Changes to a minibinder against a bacterial cyclophilin-like protein

The target is a bacterial protein containing a cyclophilin-like domain, and the binder is a helical minibinder of 84 residues.

Target sequence: MLKTLALTLTLLLSFTMAACSSTSGTNAKIDQTTTNVAQTAPTDAVQRIRLTLANQDELILKLNGTRAAEDFLSLLPLELTCKDFNNTEKVAYLPRRLDTQGAPAGFDPQTGSFAYYAPWGNLAFFYRDYSYANSLIELGTVESGIEKLAAFDNDFTIKLERLP

Starting design: NSASSLSSEEILEEIEEEINEVNGPDQQLKFLLRKLFNKLARGEISSEQAKEVFEKMVKETPGTDAETVAELRRNLPEFIAENQ

Backbone model:
Amino acid sequence: MLKTLALTLTLLLSFTMAACSSTSGTNAKIDQTTTNVAQTAPTDAVQRIRLTLANQDELILKLNGTRAAEDFLSLLPLELTCKDFNNTEKVAYLPRRLDTQGAPAGFDPQTGSFAYYAPWGNLAFFYRDYSYANSLIELGTVESGIEKLAAFDNDFTIKLERLP
Amino acid sequence: NSASSLSSEEILEEIEEEINEVNGPDQQLKFLLRKLFNKLARGEISSEQAKEVFEKMVKETPGTDAETVAELRRNLPEFIAENQ
Repeated sequence: MLKTLALTLTLLLSFTMAACSSTSGTNAKIDQTTTNVAQTAPTDAVQRIRLTLANQDELILKLNGTRAAEDFLSLLPLELTCKDFNNTEKVAYLPRRLDTQGAPAGFDPQTGSFAYYAPWGNLAFFYRDYSYANSLIELGTVESGIEKLAAFDNDFTIKLERLP
Repeated sequence: NSASSLSSEEILEEIEEEINEVNGPDQQLKFLLRKLFNKLARGEISSEQAKEVFEKMVKETPGTDAETVAELRRNLPEFIAENQ
């Protein structure tokens, strides 16, 4: 008798979820909003990866969160041959082209710039300033130690890995 | 034709002045092409001039890998269109 009416009320509880989340401007709700903004902010979520050189020196790459940088992350881990290019940069060729949709037409690299040259499908680590190059896409920067990468006179192996 | 009045030899000579040291003929060709595409994107040369300079670069860079050259030549129209 009364037991069948109790089961009907249980189905009505599904409507209460939306009203609780927007009720008040208390500081507790601000904590949730602040957490969401901080967790979703691209600058705070910028990915850092490890670059290990042939001599076992470790550098950190700070990625800029662009579409191309995210696509590059999807390839990791990588072991590549790094080569000098015009005494301005070290280059390593990727196993495929990156997604550069929406990227700027080109980039003016500086010492420490980490980039991708779309026509050849290579990573570029600039250890000297260079001029603007069309189709050069910025991926981020080498945080420190670019001179250690520049010091290799011959081709060398590099490892690129996500940080734990 | 409002681009450079320079010959393909003169255009290539300007590009080569910016080369430091490049390991091997394939990398040399790729670097020269990067500079060529910049000139094209700046309107300093025409698409016809870019094609002529490309063929001169290949001729004057002996020892380039034939498959590398074939791929570059195959993709050249797309690269030219992207830099205009």

The site on the target combines strand residues (K83, D84, F85, E89, Y93, Y117), helical P119 and W120, and loops carrying N86, N87, Y130 and Y132 to S135. The binder faces it with helix 2, the preceding loop and part of helix 4. All structures and outcomes here are computed, with no experimental confirmation. Each trial changes the template, meaning the best design so far, and is compared with it.

Trial 1. E21P changes a loop glutamate that grazes target D84, N86 and N87. R34D replaces a helix 2 arginine that lies against target F85, Y117 and Y130 and forms a salt bridge with E89. The modelled interface deteriorates sharply, leaving no reliable pose. A short acid facing target E89 is a plausible cause, though the proline may contribute.

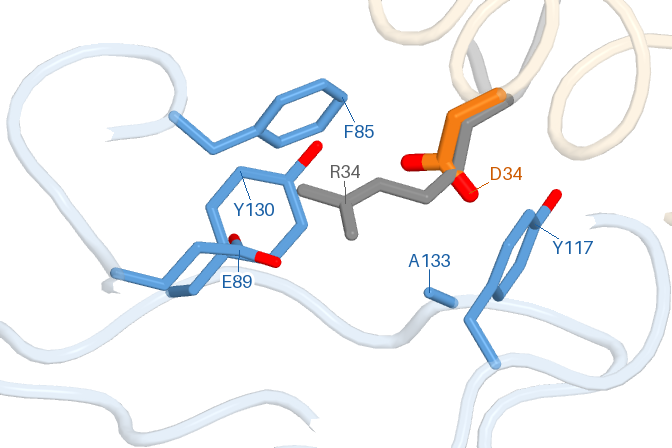
R34D laid onto the template's pose near target F85, E89, Y117 and Y130, with the old side chain gray, the new one orange and target residues blue. The close-ups each come from a single predicted structure, whose polar contacts are dashed; the text goes by what most predictions agree on, which may be fewer bonds.

Trial 2. R34L alone changes the arginine that reaches past the target's aromatic rings to E89. The variant ranks far lower and cannot be placed with confidence. Leucine is hydrophobic and suits a helix, so the position probably needs arginine's reach, its charge or both.

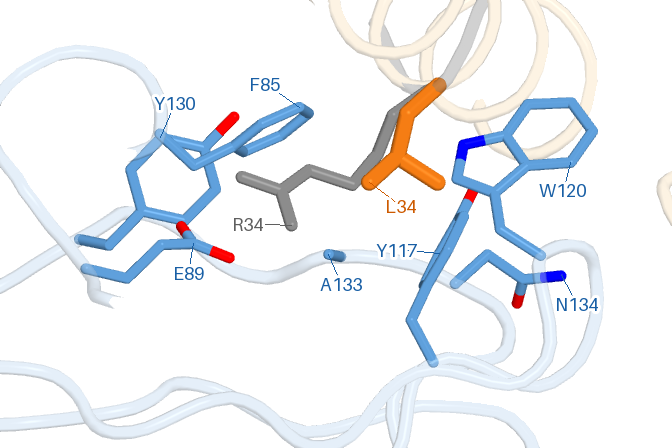
R34L on the template's pose, with target F85, E89, Y117 and Y130.

Trial 3. R34P is paired with K30Q, at a helix 2 lysine that rests on target W120 and hydrogen-bonds to it through its own backbone. The pair is predicted to diminish binding greatly, and no dependable pose emerges. Proline removes the salt bridge and likely distorts the helix, obscuring any effect of the glutamine.

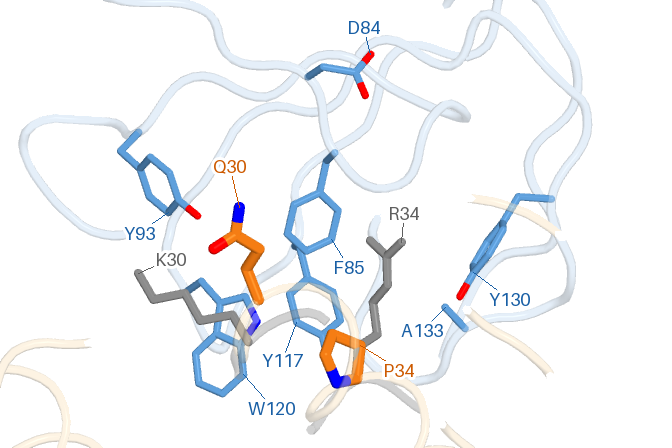
R34P and K30Q on the template's pose, beside target F85, Y117, W120 and Y130.

Trial 4. V22L enlarges a loop valine that sits against target N86. The design ranks lower. Leucine still touches N86, but the pose shifts and binder N20 loses its hydrogen bond to the N86 backbone. Binder K30 gains a bond to target Y93 and binder F37 meets target P119, apparently without compensating. Leucine's shape may fit this spot poorly.

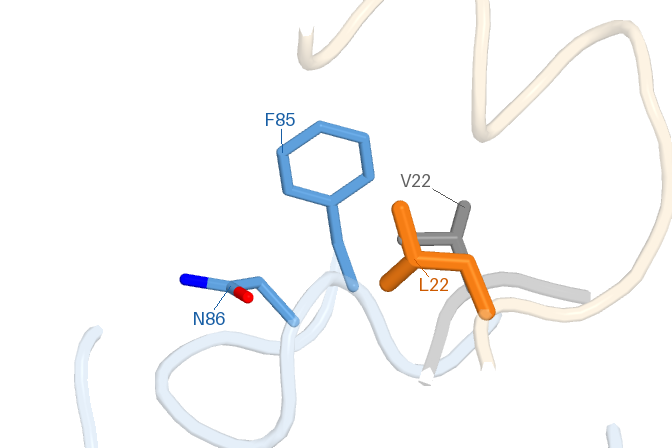
V22L near target F85 and N86, with the old binder laid onto the new pose.

Trial 5. F37L replaces a helix 2 ring that lies against target W120. The modelled interface deteriorates. Leucine touches target P119 instead, and in the shifted pose binder N20 loses its hold on target N86. New links from binder K30 and E78 to target Y93 and R97 do not rescue it. The broad phenyl ring probably seats the helix against the tryptophan better.

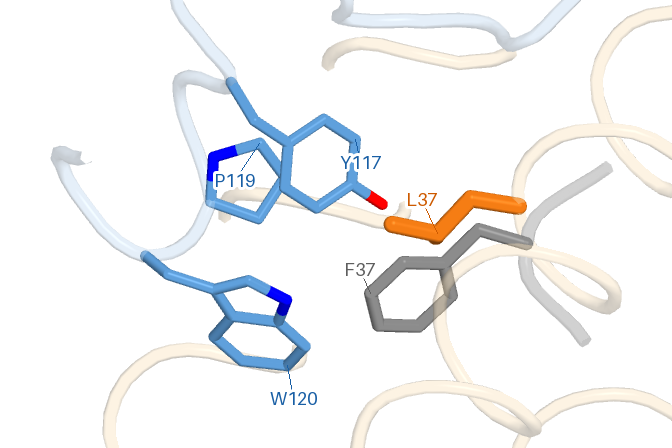
F37L beside target Y117, P119 and W120.

Trial 6. R34E reverses the charge that pairs with target E89, while K35G removes a helix 2 side chain that touches and hydrogen-bonds to target Y130. The result ranks far lower, with no trustworthy pose. Charge repulsion and glycine's weak helix propensity could both contribute.

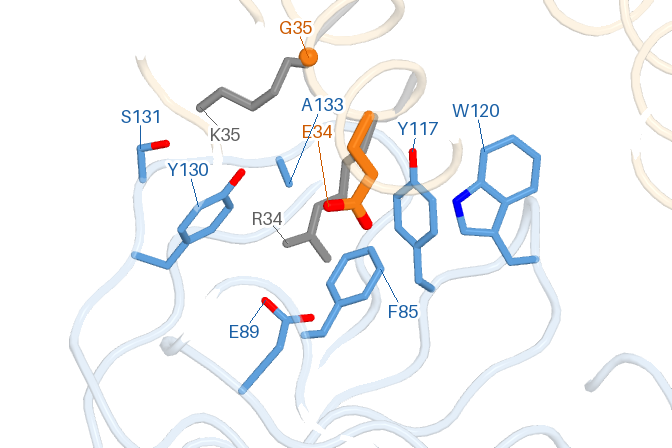
R34E and K35G on the template's pose, near target F85, E89, Y117 and Y130.

Trial 7. K30D alone changes the lysine lying along target W120. It is predicted to diminish binding severely, and the binder finds no convincing placement. Although the original hydrogen bond uses the binder's backbone, the side chain evidently matters. Aspartate lacks lysine's long carbon chain and puts a negative charge beside aromatic rings.

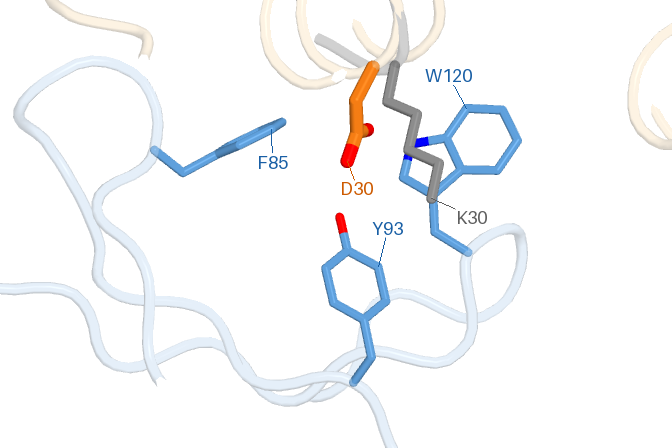
K30D on the template's pose, among target F85, Y93 and W120.

Trial 8. E16K changes a helix 1 residue with no lasting target contact, and E21N changes the loop glutamate that skims target D84, N86 and N87. The modelled interface improves, and this design becomes the template. N21 hydrogen-bonds through its backbone to target N86 and rests on N87, while K16 stays clear. Binder K30 gains the bond to target Y93, and binder N20 loses its bond to the N86 backbone. A neutral residue may settle more easily near target D84, but the two changes are not separated.

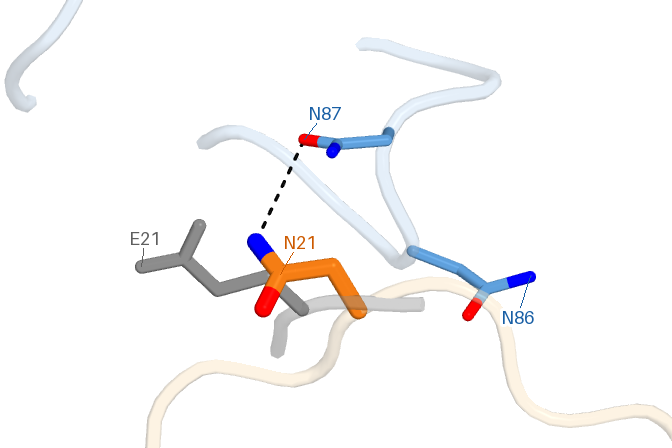
E21N next to target N86 and N87.

Trial 9. E60Q in helix 3 and V69I in helix 4 change residues that make no regular contact with the target. The variant ranks lower. Neither new side chain makes such contact either, so the contacts do not explain the result.

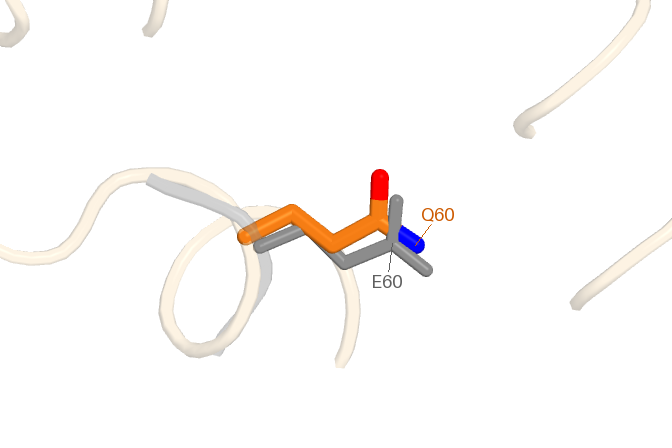
E60Q with the old binder laid onto the new pose and no target residue close enough to draw.

Trial 10. V22F changes the loop valine, which now only brushes target N86. Q27D changes a helix 2 glutamine that touches target F85 and hydrogen-bonds to the D84 backbone. Together they are predicted to boost binding, and both enter the template. F22 lies against target F85 and N86, while D27 keeps the F85 contact and forms a salt bridge with target K83. Binder E18 and N20 gain bonds to N86, though binder N21 leaves target N87 and K35 loses its bond to target Y130. A flat ring may suit F85 better than leucine does in trial 4, but the new charge pair could equally explain the gain.

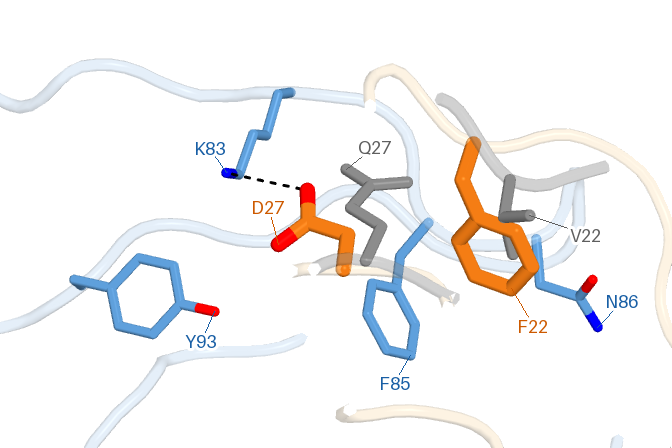
Q27D and V22F near target K83, F85 and N86, with the old binder laid onto the new pose.

Trial 11. N20G removes a loop side chain from a residue that touches and hydrogen-bonds to target N86. I45V shortens a loop residue with no persistent target contact. The design ranks higher and is the new template. G20 keeps a backbone bond to N86, binder N21 adds one to target N87, and V45 remains out of contact. Binder E18 and K30 lose their bonds to target N86 and Y93, and R34 comes off target Y130. Glycine may let the loop fit more comfortably, though I45V could share the credit.

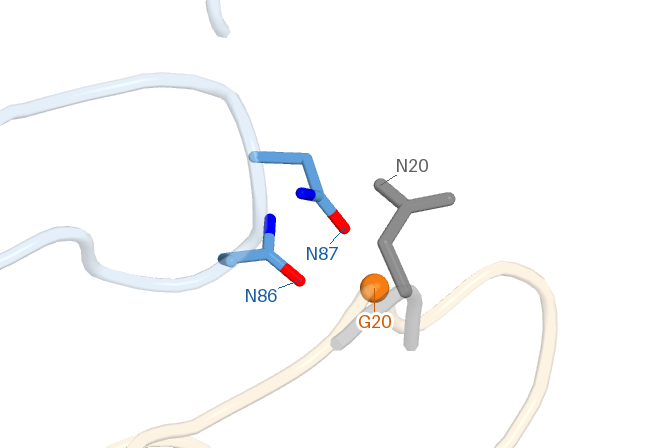
N20G beside target N86 and N87.

Trial 12. N23K replaces a loop asparagine hydrogen-bonded to target D155, and A41Q enlarges a helix 2 alanine that sits against target N134. The modelled interface deteriorates heavily. K23 bonds to target N154 and the D153 backbone, and Q41 still touches N134. Binder K30 and R34 recover their contacts with target Y93 and Y130, but N21 loses backbone bonds to target N86 and N87, and N38 leaves target A133. Either longer side chain may disturb the close fit.

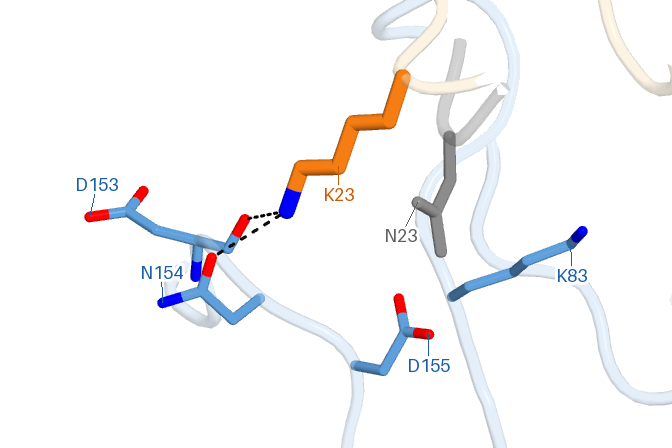
N23K with target K83, D153, N154 and D155.

Trial 13. G20T changes the glycine whose backbone bonds to target N86. R34Y changes the arginine that pairs with target E89 and touches Y117. The variant ranks far lower and has no credible pose. Tyrosine offers a ring but no positive charge, consistent with the earlier losses at binder position 34, although threonine may also constrain the loop.

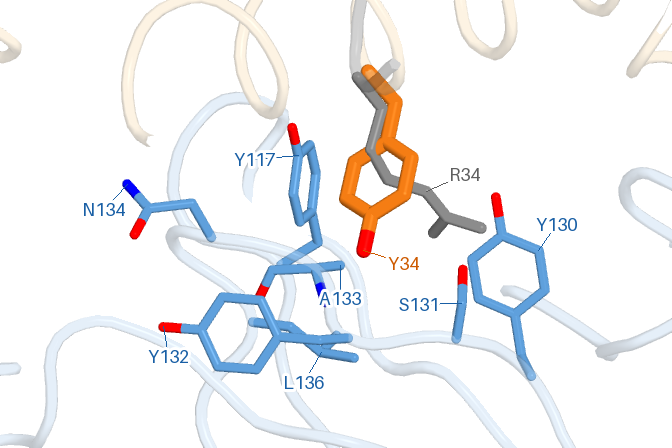
R34Y on the template's pose, near target Y117, Y130, Y132 and N134.

Trial 14. L33N changes a helix 2 leucine resting on target W120, and N83A changes a helix 4 asparagine hydrogen-bonded to target N134. The pair is predicted to diminish binding greatly, and the placement becomes uncertain. Asparagine is likely a poor partner for the tryptophan's face, and alanine has no side chain able to hydrogen-bond. Their separate costs are unknown.

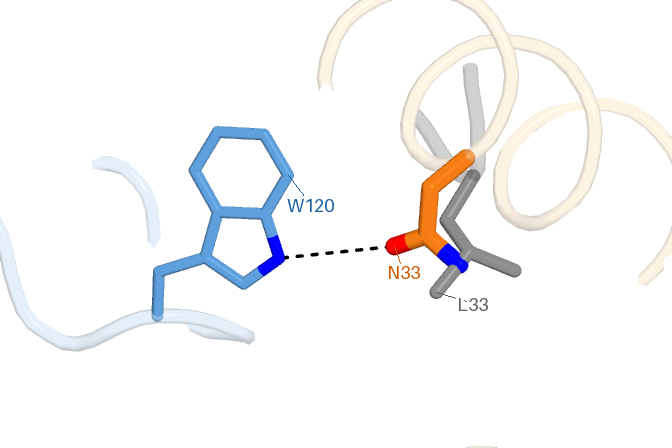
L33N beside target W120.

Trial 15. L33A and F37Y change two helix 2 residues that both lie against target W120. The modelled interface deteriorates. A33 loses contact, and Y37 only grazes target Y117 and W120. As the pose shifts, binder F79 also leaves W120 and binder N21 loses a backbone bond to target N86, while binder K30 picks up target F85 and Y93. The smaller side chain, the added hydroxyl or both probably loosen the cluster around the tryptophan.

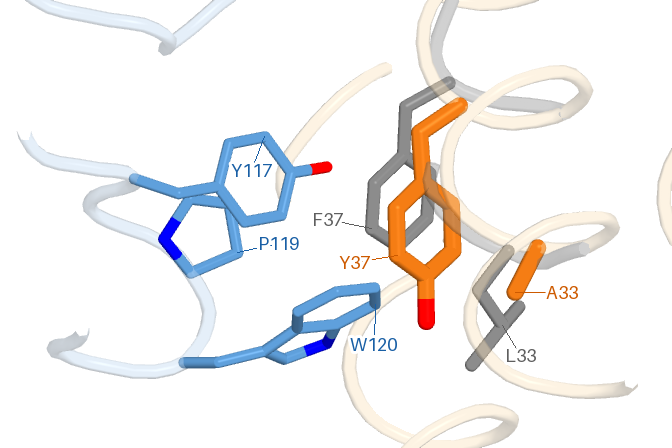
F37Y and L33A near target Y117, P119 and W120.

Trial 16. N21L replaces the loop asparagine whose backbone bonds to target N86 and N87, and K30M replaces the lysine on target W120. The design ranks far lower. L21 hardly reaches N86 and N87, while M30 touches target L5, F85 and W120 without the backbone bond. Binder N23 loses target D155, although binder K35 and E82 gain polar contacts. Added hydrophobic contact seems a poor exchange for the lost bonds, but neither change is isolated.

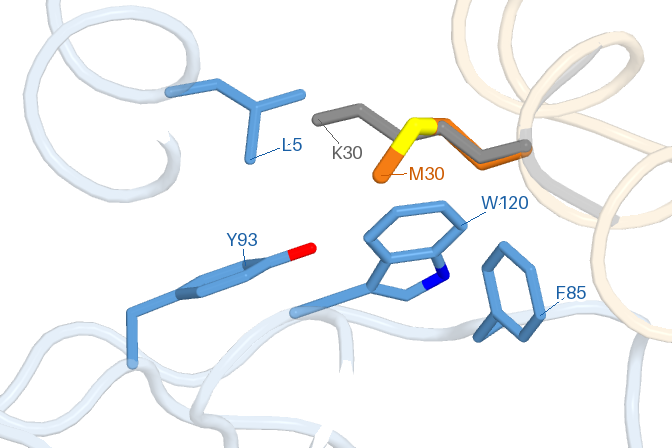
K30M with target L5, F85, Y93 and W120, the old binder laid onto the new pose.

Trial 17. I19P changes a loop isoleucine that just brushes target N86. The modelled interface improves, and the proline is kept. P19 has no stable target contact. Binder N21 gains a backbone bond to target N86 and rests on N87, and K30 regains target Y93. The bonds from binder G20 to N86, N21 to N87 and N23 to target D155 disappear. Proline probably acts indirectly, by restricting the loop's shape.

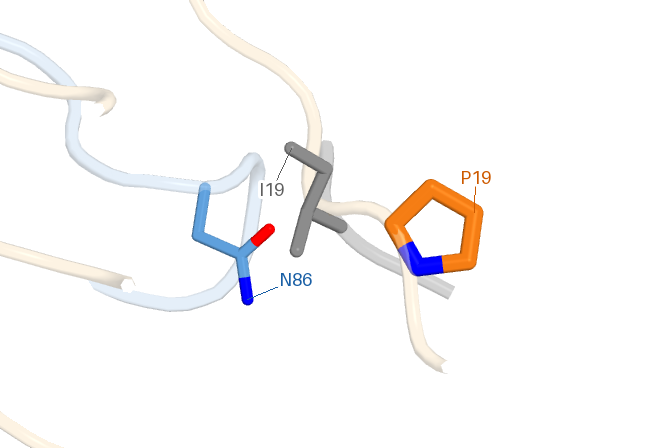
I19P near target N86.

The best design comes from trial 17 and carries E16K, I19P, N20G, E21N, V22F, Q27D and I45V. It ranks far higher than the start, with a confidently predicted interface.

Final design: NSASSLSSEEILEEIKEEPGNFNGPDDQLKFLLRKLFNKLARGEVSSEQAKEVFEKMVKETPGTDAETVAELRRNLPEFIAENQ

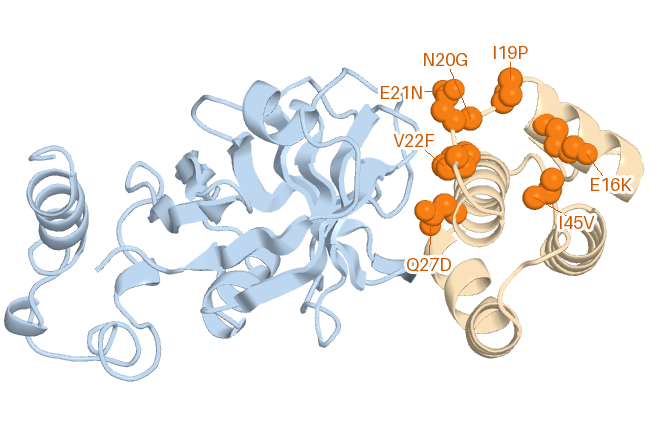
The whole final complex, with the target pale blue, the binder pale orange and side chains that differ from the start as orange spheres.

The predictions favor a binder that keeps arginine at position 34, reaching among target F85, Y117 and Y130 to pair with E89. Around target W120 they favor the long lysine at binder position 30 and the hydrophobic L33 and F37. Binder F31, L72 and F79 add packing, and N38 hydrogen-bonds to the backbone of target Y132 and N134, but these four are untested. Binder A41 and N83 also meet N134, and are changed only in pairs that rank far lower.

Near target K83 to N87, the predictions favor a loop that offers its backbone to N86, with proline at binder position 19. Glycine at 20, asparagine at 21, phenylalanine at 22 and aspartate at 27 belong to the favored design, though each arrives with a second change. The clearest things to avoid in the binder are replacing R34, putting aspartate at 30, thinning the packing around target W120 and using leucine at 22.